# Fitting a nanobody to a TfoX C-terminal domain

A surface that mixes charged, polar and greasy side chains is an awkward thing to bind. Covering its greasy parts releases water, but every polar group buried along the way needs a new partner. Our target, a TfoX C-terminal domain-containing protein from Planctomycetota, poses this problem to a nanobody.

Target sequence: MLTWACVGESSMSSKIRMLRNIGPLSSRWLRDAGLIFVDQLRSLGPVAVYQLLQSKGYPVSRNLLWALAAGLQDRDWRELTLDEKSQLEKQLLE

Starting nanobody: QVQLQESGGGLVQPGGSLRLSCAASGTNVDLLNMGWYRQAPGKERELVASIILGDYIKYAESVEGRFTISRDNVKNTLYLQMNSLKPEDTAMYYCRDRTRSSWGQGTQVTVSS

Modelled complex:
Amino acid sequence: MLTWACVGESSMSSKIRMLRNIGPLSSRWLRDAGLIFVDQLRSLGPVAVYQLLQSKGYPVSRNLLWALAAGLQDRDWRELTLDEKSQLEKQLLE
Amino acid sequence: QVQLQESGGGLVQPGGSLRLSCAASGTNVDLLNMGWYRQAPGKERELVASIILGDYIKYAESVEGRFTISRDNVKNTLYLQMNSLKPEDTAMYYCRDRTRSSWGQGTQVTVSS
């Protein structure tokens, strides 16, 4: 079981549904996959979360990957540069 | 802020088995997104096995059915059980925390008659 306690959380963490760029649909997919707290996203990384949802059959797109990556930085996903997106794409192959 | 130390490598005959260990230490160790990689002489480092949350495990095609990745969260240790070893498995094996992109120093596995 992967709760905020399993990720070694020492303090309360924000909930994913409150994360910038994350809408109601994406929030539900993440919750259904067992991801409730932002610190879980930080521990996995945005690429791993994207891959996990994809492997569970959710109809994810690259916009979700951008949303996760930018949201963890408190940025609008449209602010990601081409270089940043390229680095995320490379991580998908690693 | 994660230190990774591999162990368990060595010399083994074809068909043999080895279990590699990767001890993790540091702040907020969780081992949620981990991988084993290997690099043979003259080749690029390649992914051997990865584990996300314990629910999503991926293996390189060349090792599937022979290698098993696992994790012990009490000991903060990642394992790679390698069975039915072949000479082409000879490589330096590395543990990686894929979230932090932290690498261990590696442990040598040599499969030779």

All structures here are predicted, and each outcome reflects how a model rates the variant's interface, with nothing measured.

Every replacement is made in the nanobody and judged against the working design, the best one so far. Numbering runs sequentially along each chain and follows no antibody scheme. At the outset, the model cannot place the nanobody on the target with confidence.

## Across the CDR loops

What does Ile52 to Ser do in CDR2? The calculation disfavors it. A branched hydrocarbon gives way to a small polar side chain, which might cost some packing, but neither version has a dependable pose in which to check.

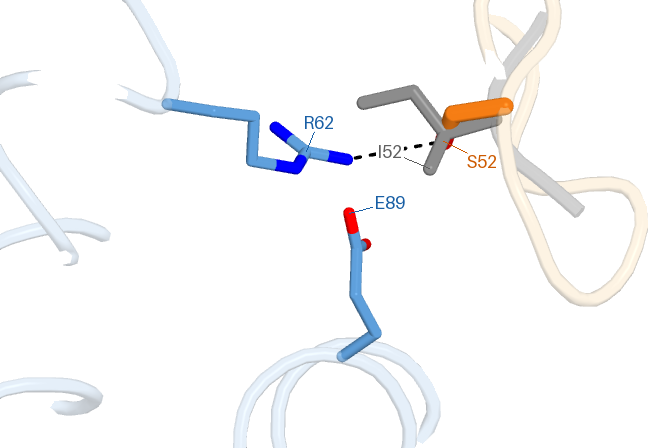
Ile52 to Ser, with the old binder laid onto the new pose and target Arg62 and Glu89 drawn; in the close-ups, old side chains are gray, new ones orange and target residues blue. These views use one predicted model apiece and draw its polar contacts as dashes; the text follows the consensus of the predictions, so the two can differ.

How do Asp30 to Arg in CDR1 and Asp55 to Glu in CDR2 fare together? They leave the calculation about where it was. One reverses a charge and the other lengthens an acid, yet the placement stays uncertain and neither is kept.

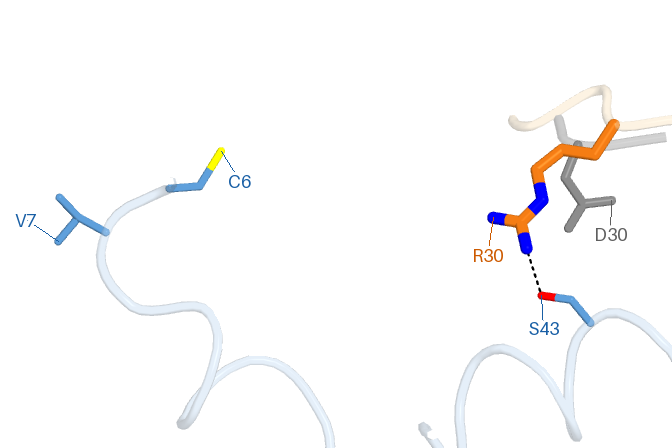
Asp30 to Arg, with target Cys6, Val7 and Ser43.

What comes of pairing Ile52 to Asn in CDR2 with Thr99 to Phe in CDR3? This step is disfavored. Position 52 again turns polar while position 99 takes on a bulky ring. With no reliable pose, the loss cannot be traced to either.

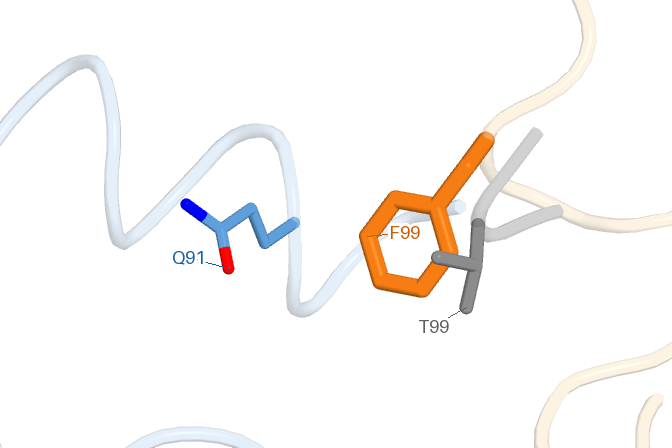
Thr99 to Phe, with the old binder laid onto the new pose and target Gln91 drawn.

Does Lys58 to Arg in CDR2 matter? The calculation is indifferent, and lysine stays. The positive charge is preserved in a broader, flatter group, and the nanobody's position remains unsettled.

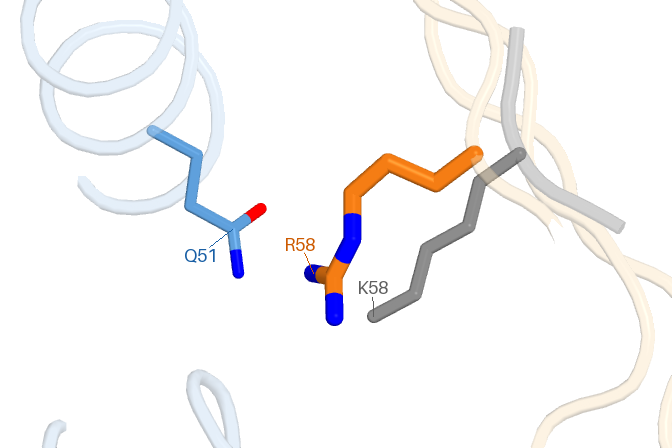
Lys58 to Arg, with target Gln51.

What about Leu32 to Asp with Asn33 to Pro, side by side in CDR1? The pair is disfavored. Aspartate puts a charge where a greasy group was, and proline restricts the backbone. Either could be costly, but there are no trustworthy contacts to consult.

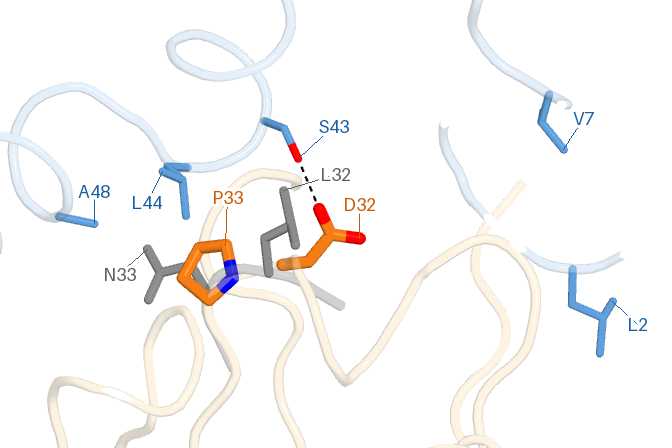
Leu32 to Asp and Asn33 to Pro, with target Leu2, Val7, Ser43, Leu44 and Ala48.

## The CDR3 loop

How does the loop respond to Thr99 to Ile? The calculation disfavors this replacement. Isoleucine keeps threonine's branching near the backbone but is larger and has no hydroxyl. The pose is still too uncertain to show which difference matters.

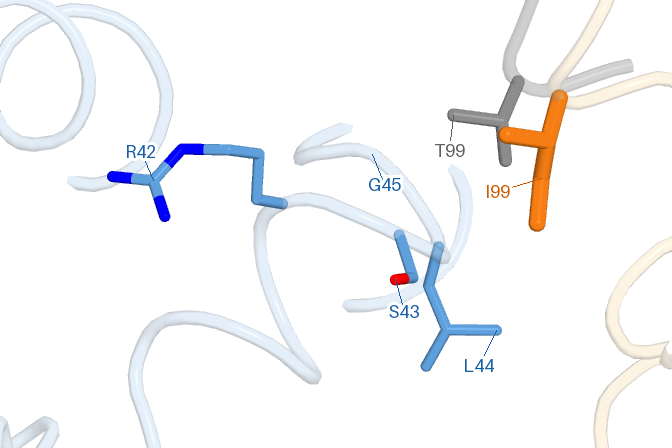
Thr99 to Ile, with target Arg42, Ser43, Leu44 and Gly45.

How does it respond to Thr99 to Gly? This is favored, and Gly99 enters the working design. A credible pose now appears, with the glycine just brushing the target from Arg42 through Gly45. Such light contact suggests that the benefit lies in extra room or backbone freedom. That reading also fits the losses with isoleucine and, less cleanly, phenylalanine.

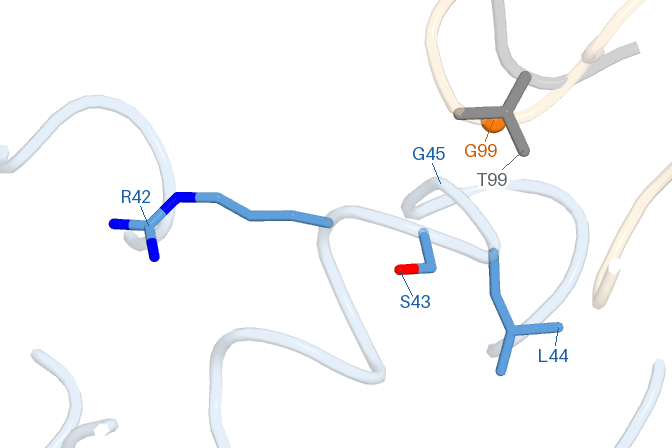
Thr99 to Gly, with target Arg42, Ser43, Leu44 and Gly45.

Next door, what is the effect of Arg100 to Tyr? It is disfavored by the calculation. The arginine lies against target Ser43 and hydrogen bonds to it, whereas with tyrosine the model loses confidence in the placement. At this stage, that hydrogen bond may be helping to locate the loop.

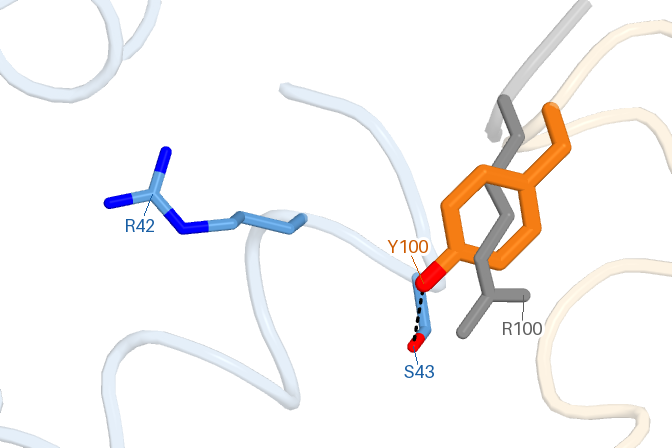
Arg100 to Tyr, with target Arg42 and Ser43.

## CDR2 and CDR3 at the target surface

What happens with Tyr56 to Ile in CDR2? The calculation favors it, so Ile56 is carried forward. The tyrosine rests on target Leu52 and hydrogen bonds to target Lys56, while the isoleucine only grazes that leucine. Elsewhere, the nanobody's framework Tyr37 comes to lie against target Glu94. The local contacts do not explain the gain, though a smaller side chain may let the whole nanobody seat differently.

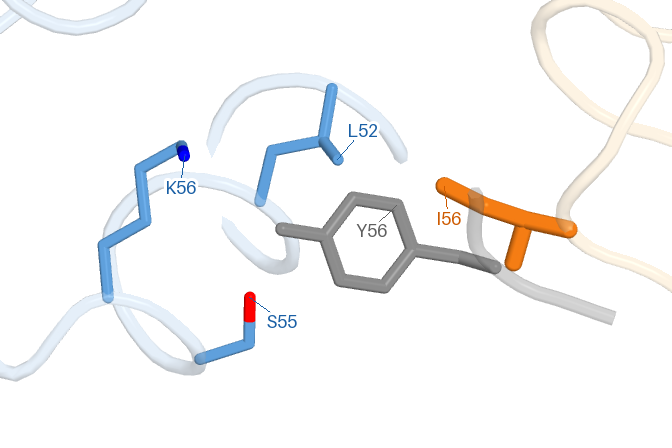
Tyr56 to Ile, with target Leu52, Ser55 and Lys56.

Where does Arg100 to Phe in CDR3 lead? It comes out disfavored. The ring sits against target Arg42 and Ser43 but cannot make arginine's hydrogen bond to the serine. Nanobody Leu53 also leaves target Leu52, so the new packing apparently fails to repay what is lost.

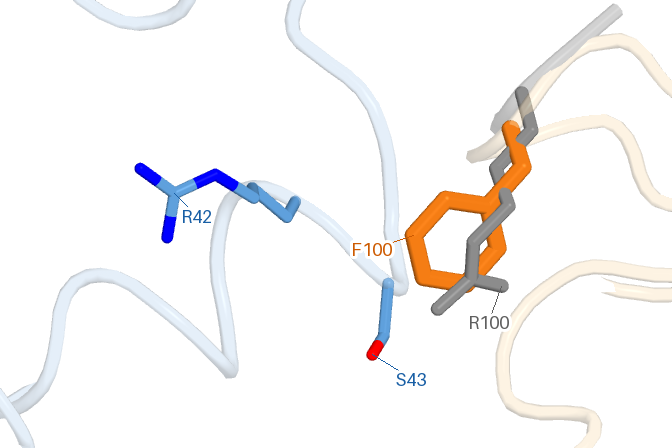
Arg100 to Phe, with target Arg42 and Ser43.

## CDR1 and CDR3 around target Ser43

How does the design take Leu32 to Tyr in CDR1 together with Arg100 to Lys in CDR3? The calculation strongly disfavors the combination. Beforehand, the leucine nestles against target Ser43 and Leu44, and the arginine hydrogen bonds to Ser43. Afterward, no reliable pose remains. Tyrosine may be too large, or lysine a poor stand-in for arginine's flat hydrogen-bonding head, but this step cannot separate them.

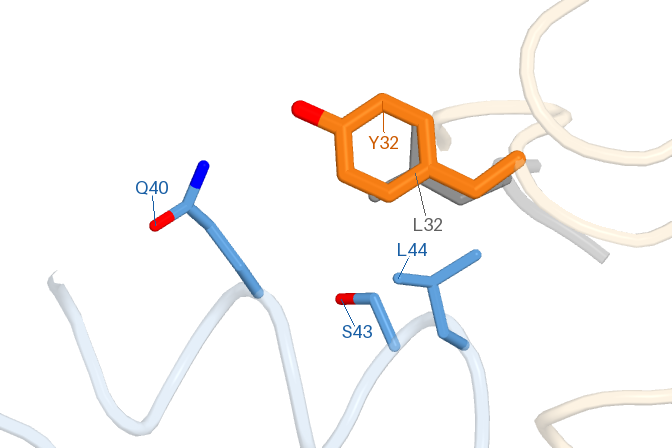
Leu32 to Tyr, with target Gln40, Ser43 and Leu44.

What does Asp30 to Arg do on its own? It is neither favored nor disfavored, and is not kept. The aspartate hydrogen bonds to target Ser43. The longer, positive arginine forms a salt bridge with target Asp39, lies against both residues, and makes a backbone hydrogen bond to the serine.

Nanobody Leu32 also gains packing on target Gln40 and a backbone hydrogen bond to Ser43. However, nanobody Arg100 loses its own bond to that serine, so gains and losses may cancel.

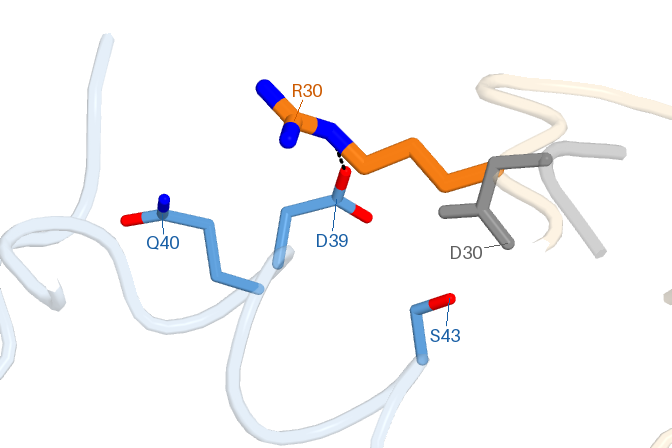
Asp30 to Arg, with target Asp39, Gln40 and Ser43.

And if Asp30 to Arg is combined with Arg100 to Tyr? The pair is favored, and both join the working design. Arg30 trades aspartate's hydrogen bond for the salt bridge to target Asp39 and stretches along Asp39, Gln40 and Ser43. Tyr100 gives up arginine's hydrogen bond and settles against target Arg42 and Ser43. Nanobody Leu31 and Leu32 gain backbone hydrogen bonds to that serine, and Leu32 reaches target Gln40.

Neither replacement helped alone, although the tyrosine was tried before Ile56 arrived. Plausibly, once CDR1 takes over the bonding to target Ser43, position 100 is free to carry a ring, which also avoids placing a positive charge beside target Arg42.

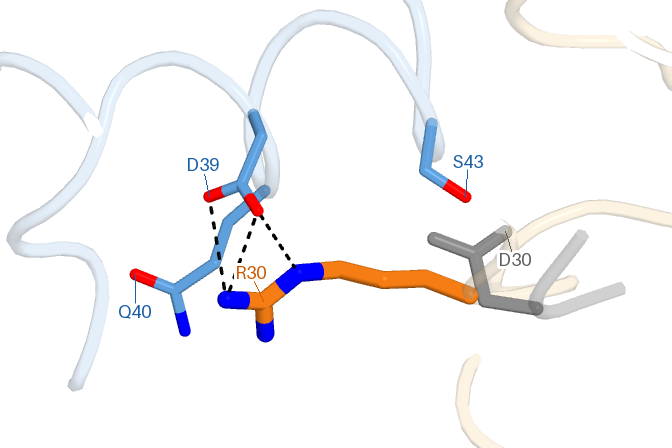
Asp30 to Arg, with target Asp39, Gln40 and Ser43.

Does Leu31 to Ile in CDR1 make a difference? The calculation disfavors it heavily, although the two are isomers. Leucine's backbone hydrogen bond to target Ser43 dwindles to a faint touch. Nanobody Arg30 gains a backbone bond to the serine but slips off target Gln40, and nanobody Leu53 parts from target Leu52. Branching closer to the backbone may reshape the loop, with effects across the interface.

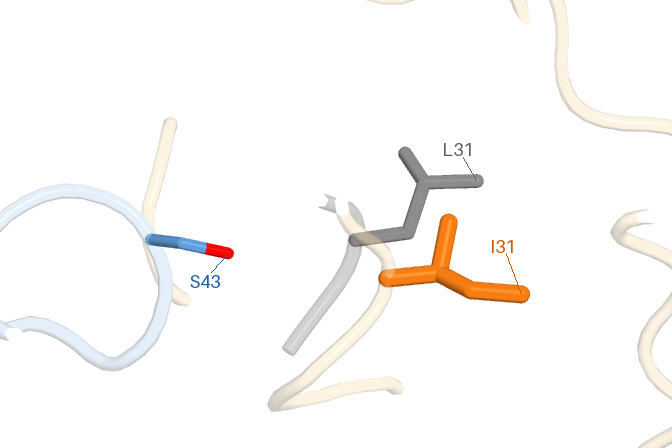
Leu31 to Ile, with target Ser43.

## The Glu94 side and the interface margins

What follows from Asp55 to Glu with Lys58 to Arg, both in CDR2? Together they are strongly disfavored. Neither acid at position 55 holds a lasting contact with the target. Lys58, however, hydrogen bonds to the backbone of target Glu94, and arginine does not keep that link. This is the likelier cause, though it is not isolated. The same arginine may have been harmless earlier because there was no settled pose to disturb.

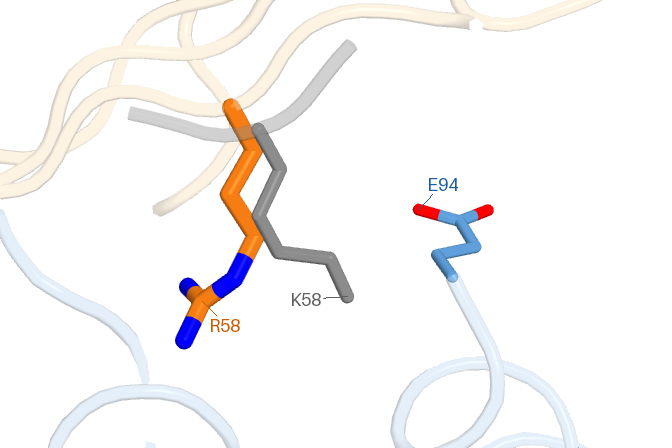
Lys58 to Arg, with target Glu94.

Is the design sensitive to Ser101 to Asn in CDR3? The calculation shows little change, and serine stays. Neither residue steadily touches the target. Even so, target Glu94 loses its hydrogen bond with nanobody Tyr37 and its salt bridges with nanobody Arg96 and Arg98. Glu94 ends the target chain and may be mobile, so these links could count for less than they seem to.

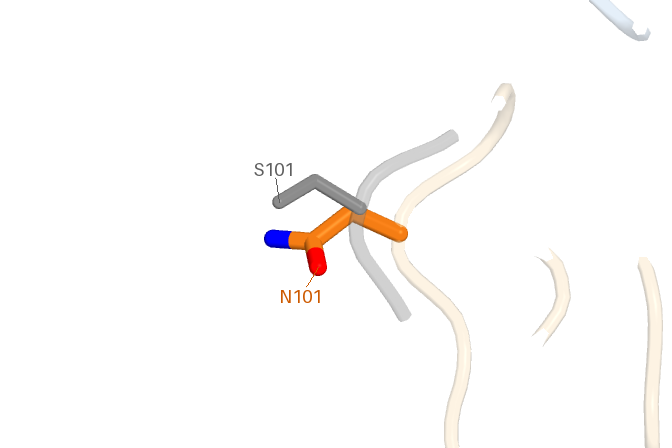
Ser101 to Asn, with no target residue close enough to be drawn.

What do Asp97 to Glu and Tyr100 to Asp do to CDR3? This step is sharply disfavored. Asp97 only skims target Ser43, while Tyr100 covers Arg42 and Ser43, and with both replaced the predicted pose becomes unreliable. An acid near target Arg42 might look attractive, but aspartate lacks the ring's broad surface. The longer glutamate could also crowd the serine.

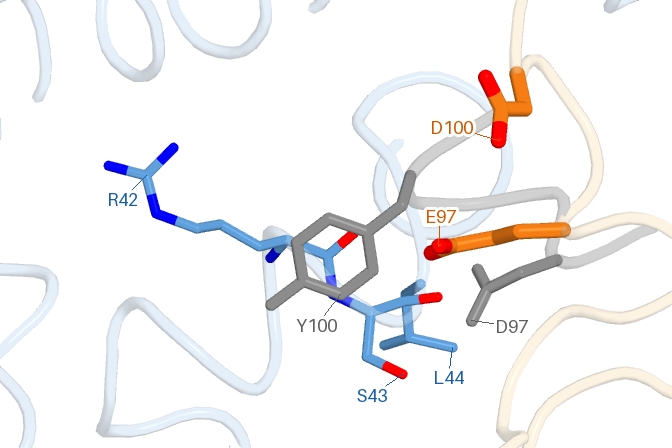
Tyr100 to Asp and Asp97 to Glu, with the variant laid onto the earlier design's pose and target Arg42, Ser43 and Leu44 drawn.

How about Thr27 to Tyr in CDR1 with Gly54 to Asp in CDR2? The calculation rates this about level, so neither is adopted. Both positions lack steady target contact before and after. Nearby, nanobody Asn28 gains a hydrogen bond to target Asp39, while nanobody Ile52 and Asp55 meet target Ala48 and Leu52, respectively. Nanobody Leu31 loses its backbone bond to target Ser43, and the rearrangement brings no net gain.

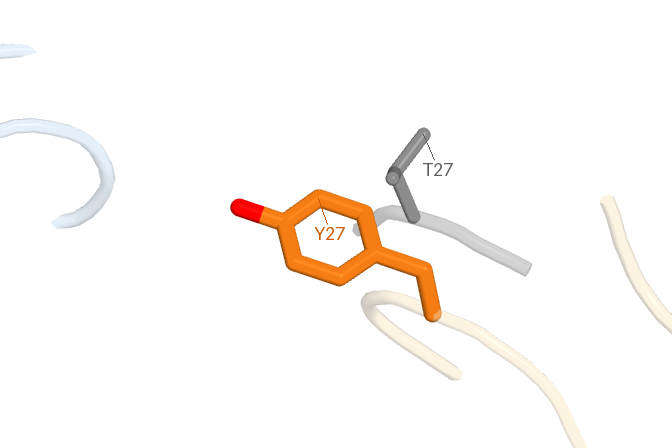
Thr27 to Tyr, with no target residue close enough to be drawn.

What is the result of Arg96 to Pro at the base of CDR3? It is strongly disfavored by the calculation. The arginine's salt bridge to target Glu94 goes, along with any dependable pose. Since that bridge was lost at little cost with Asn101, proline's rigid ring and missing backbone NH probably matter too, perhaps by distorting the loop.

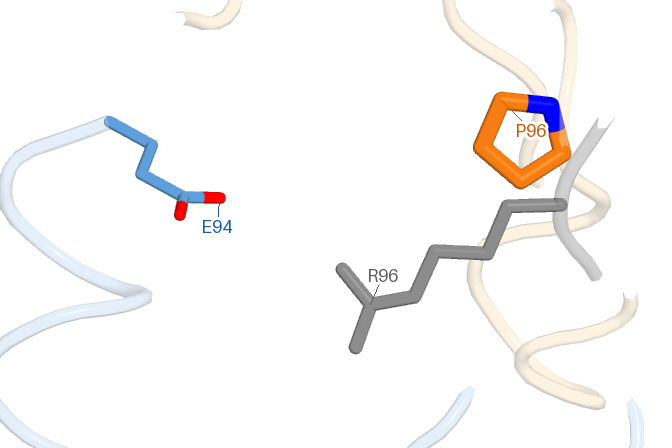
Arg96 to Pro, with target Glu94.

## What this target wants

The best design carries Asp30 to Arg, Tyr56 to Ile, Thr99 to Gly and Arg100 to Tyr. The calculation favors it far above the starting nanobody, though its predicted interface is only moderately confident.

Final nanobody: QVQLQESGGGLVQPGGSLRLSCAASGTNVRLLNMGWYRQAPGKERELVASIILGDIIKYAESVEGRFTISRDNVKNTLYLQMNSLKPEDTAMYYCRDRGYSSWGQGTQVTVSS

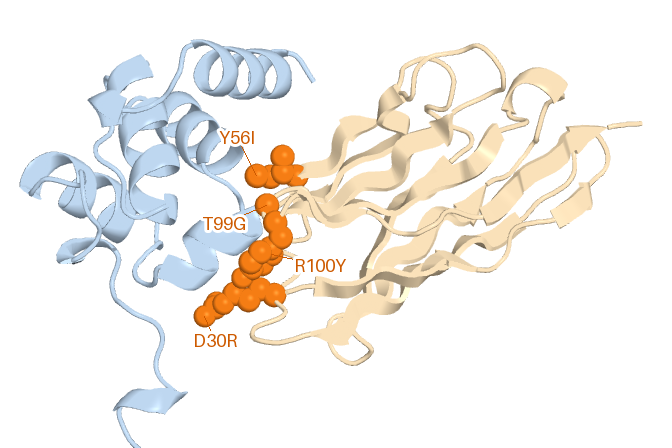
The whole final complex, with the target pale blue, the binder pale orange and side chains that differ from the start shown as orange spheres.

The predictions favor a binder that wraps the helical stretch around target Ser43. In CDR1, a long, positive Arg30 pairs with target Asp39, and the backbones of Leu31 and Leu32 hydrogen bond to the serine. Leu32 also covers target Gln40 and Leu44, while Asn33 bonds to the backbone of Leu44. From CDR3, they favor glycine at 99 and a tyrosine ring at 100 against target Arg42 and Ser43, provided Arg30 accompanies it.

In CDR2, the modelled interface uses greasy Leu53 against target Leu44 and Leu52, with isoleucine preferred to tyrosine at 56. Target Glu94 is met by the nanobody's positive Lys58, Arg96 and Arg98 and by Tyr37, although the value of each link is less certain.

The predictions argue against isoleucine at 31 or 99, serine at 52 and proline at 96. On the weaker evidence of paired replacements, they also discourage disturbing Leu32, Asn33 or Lys58, or putting an acid at 100.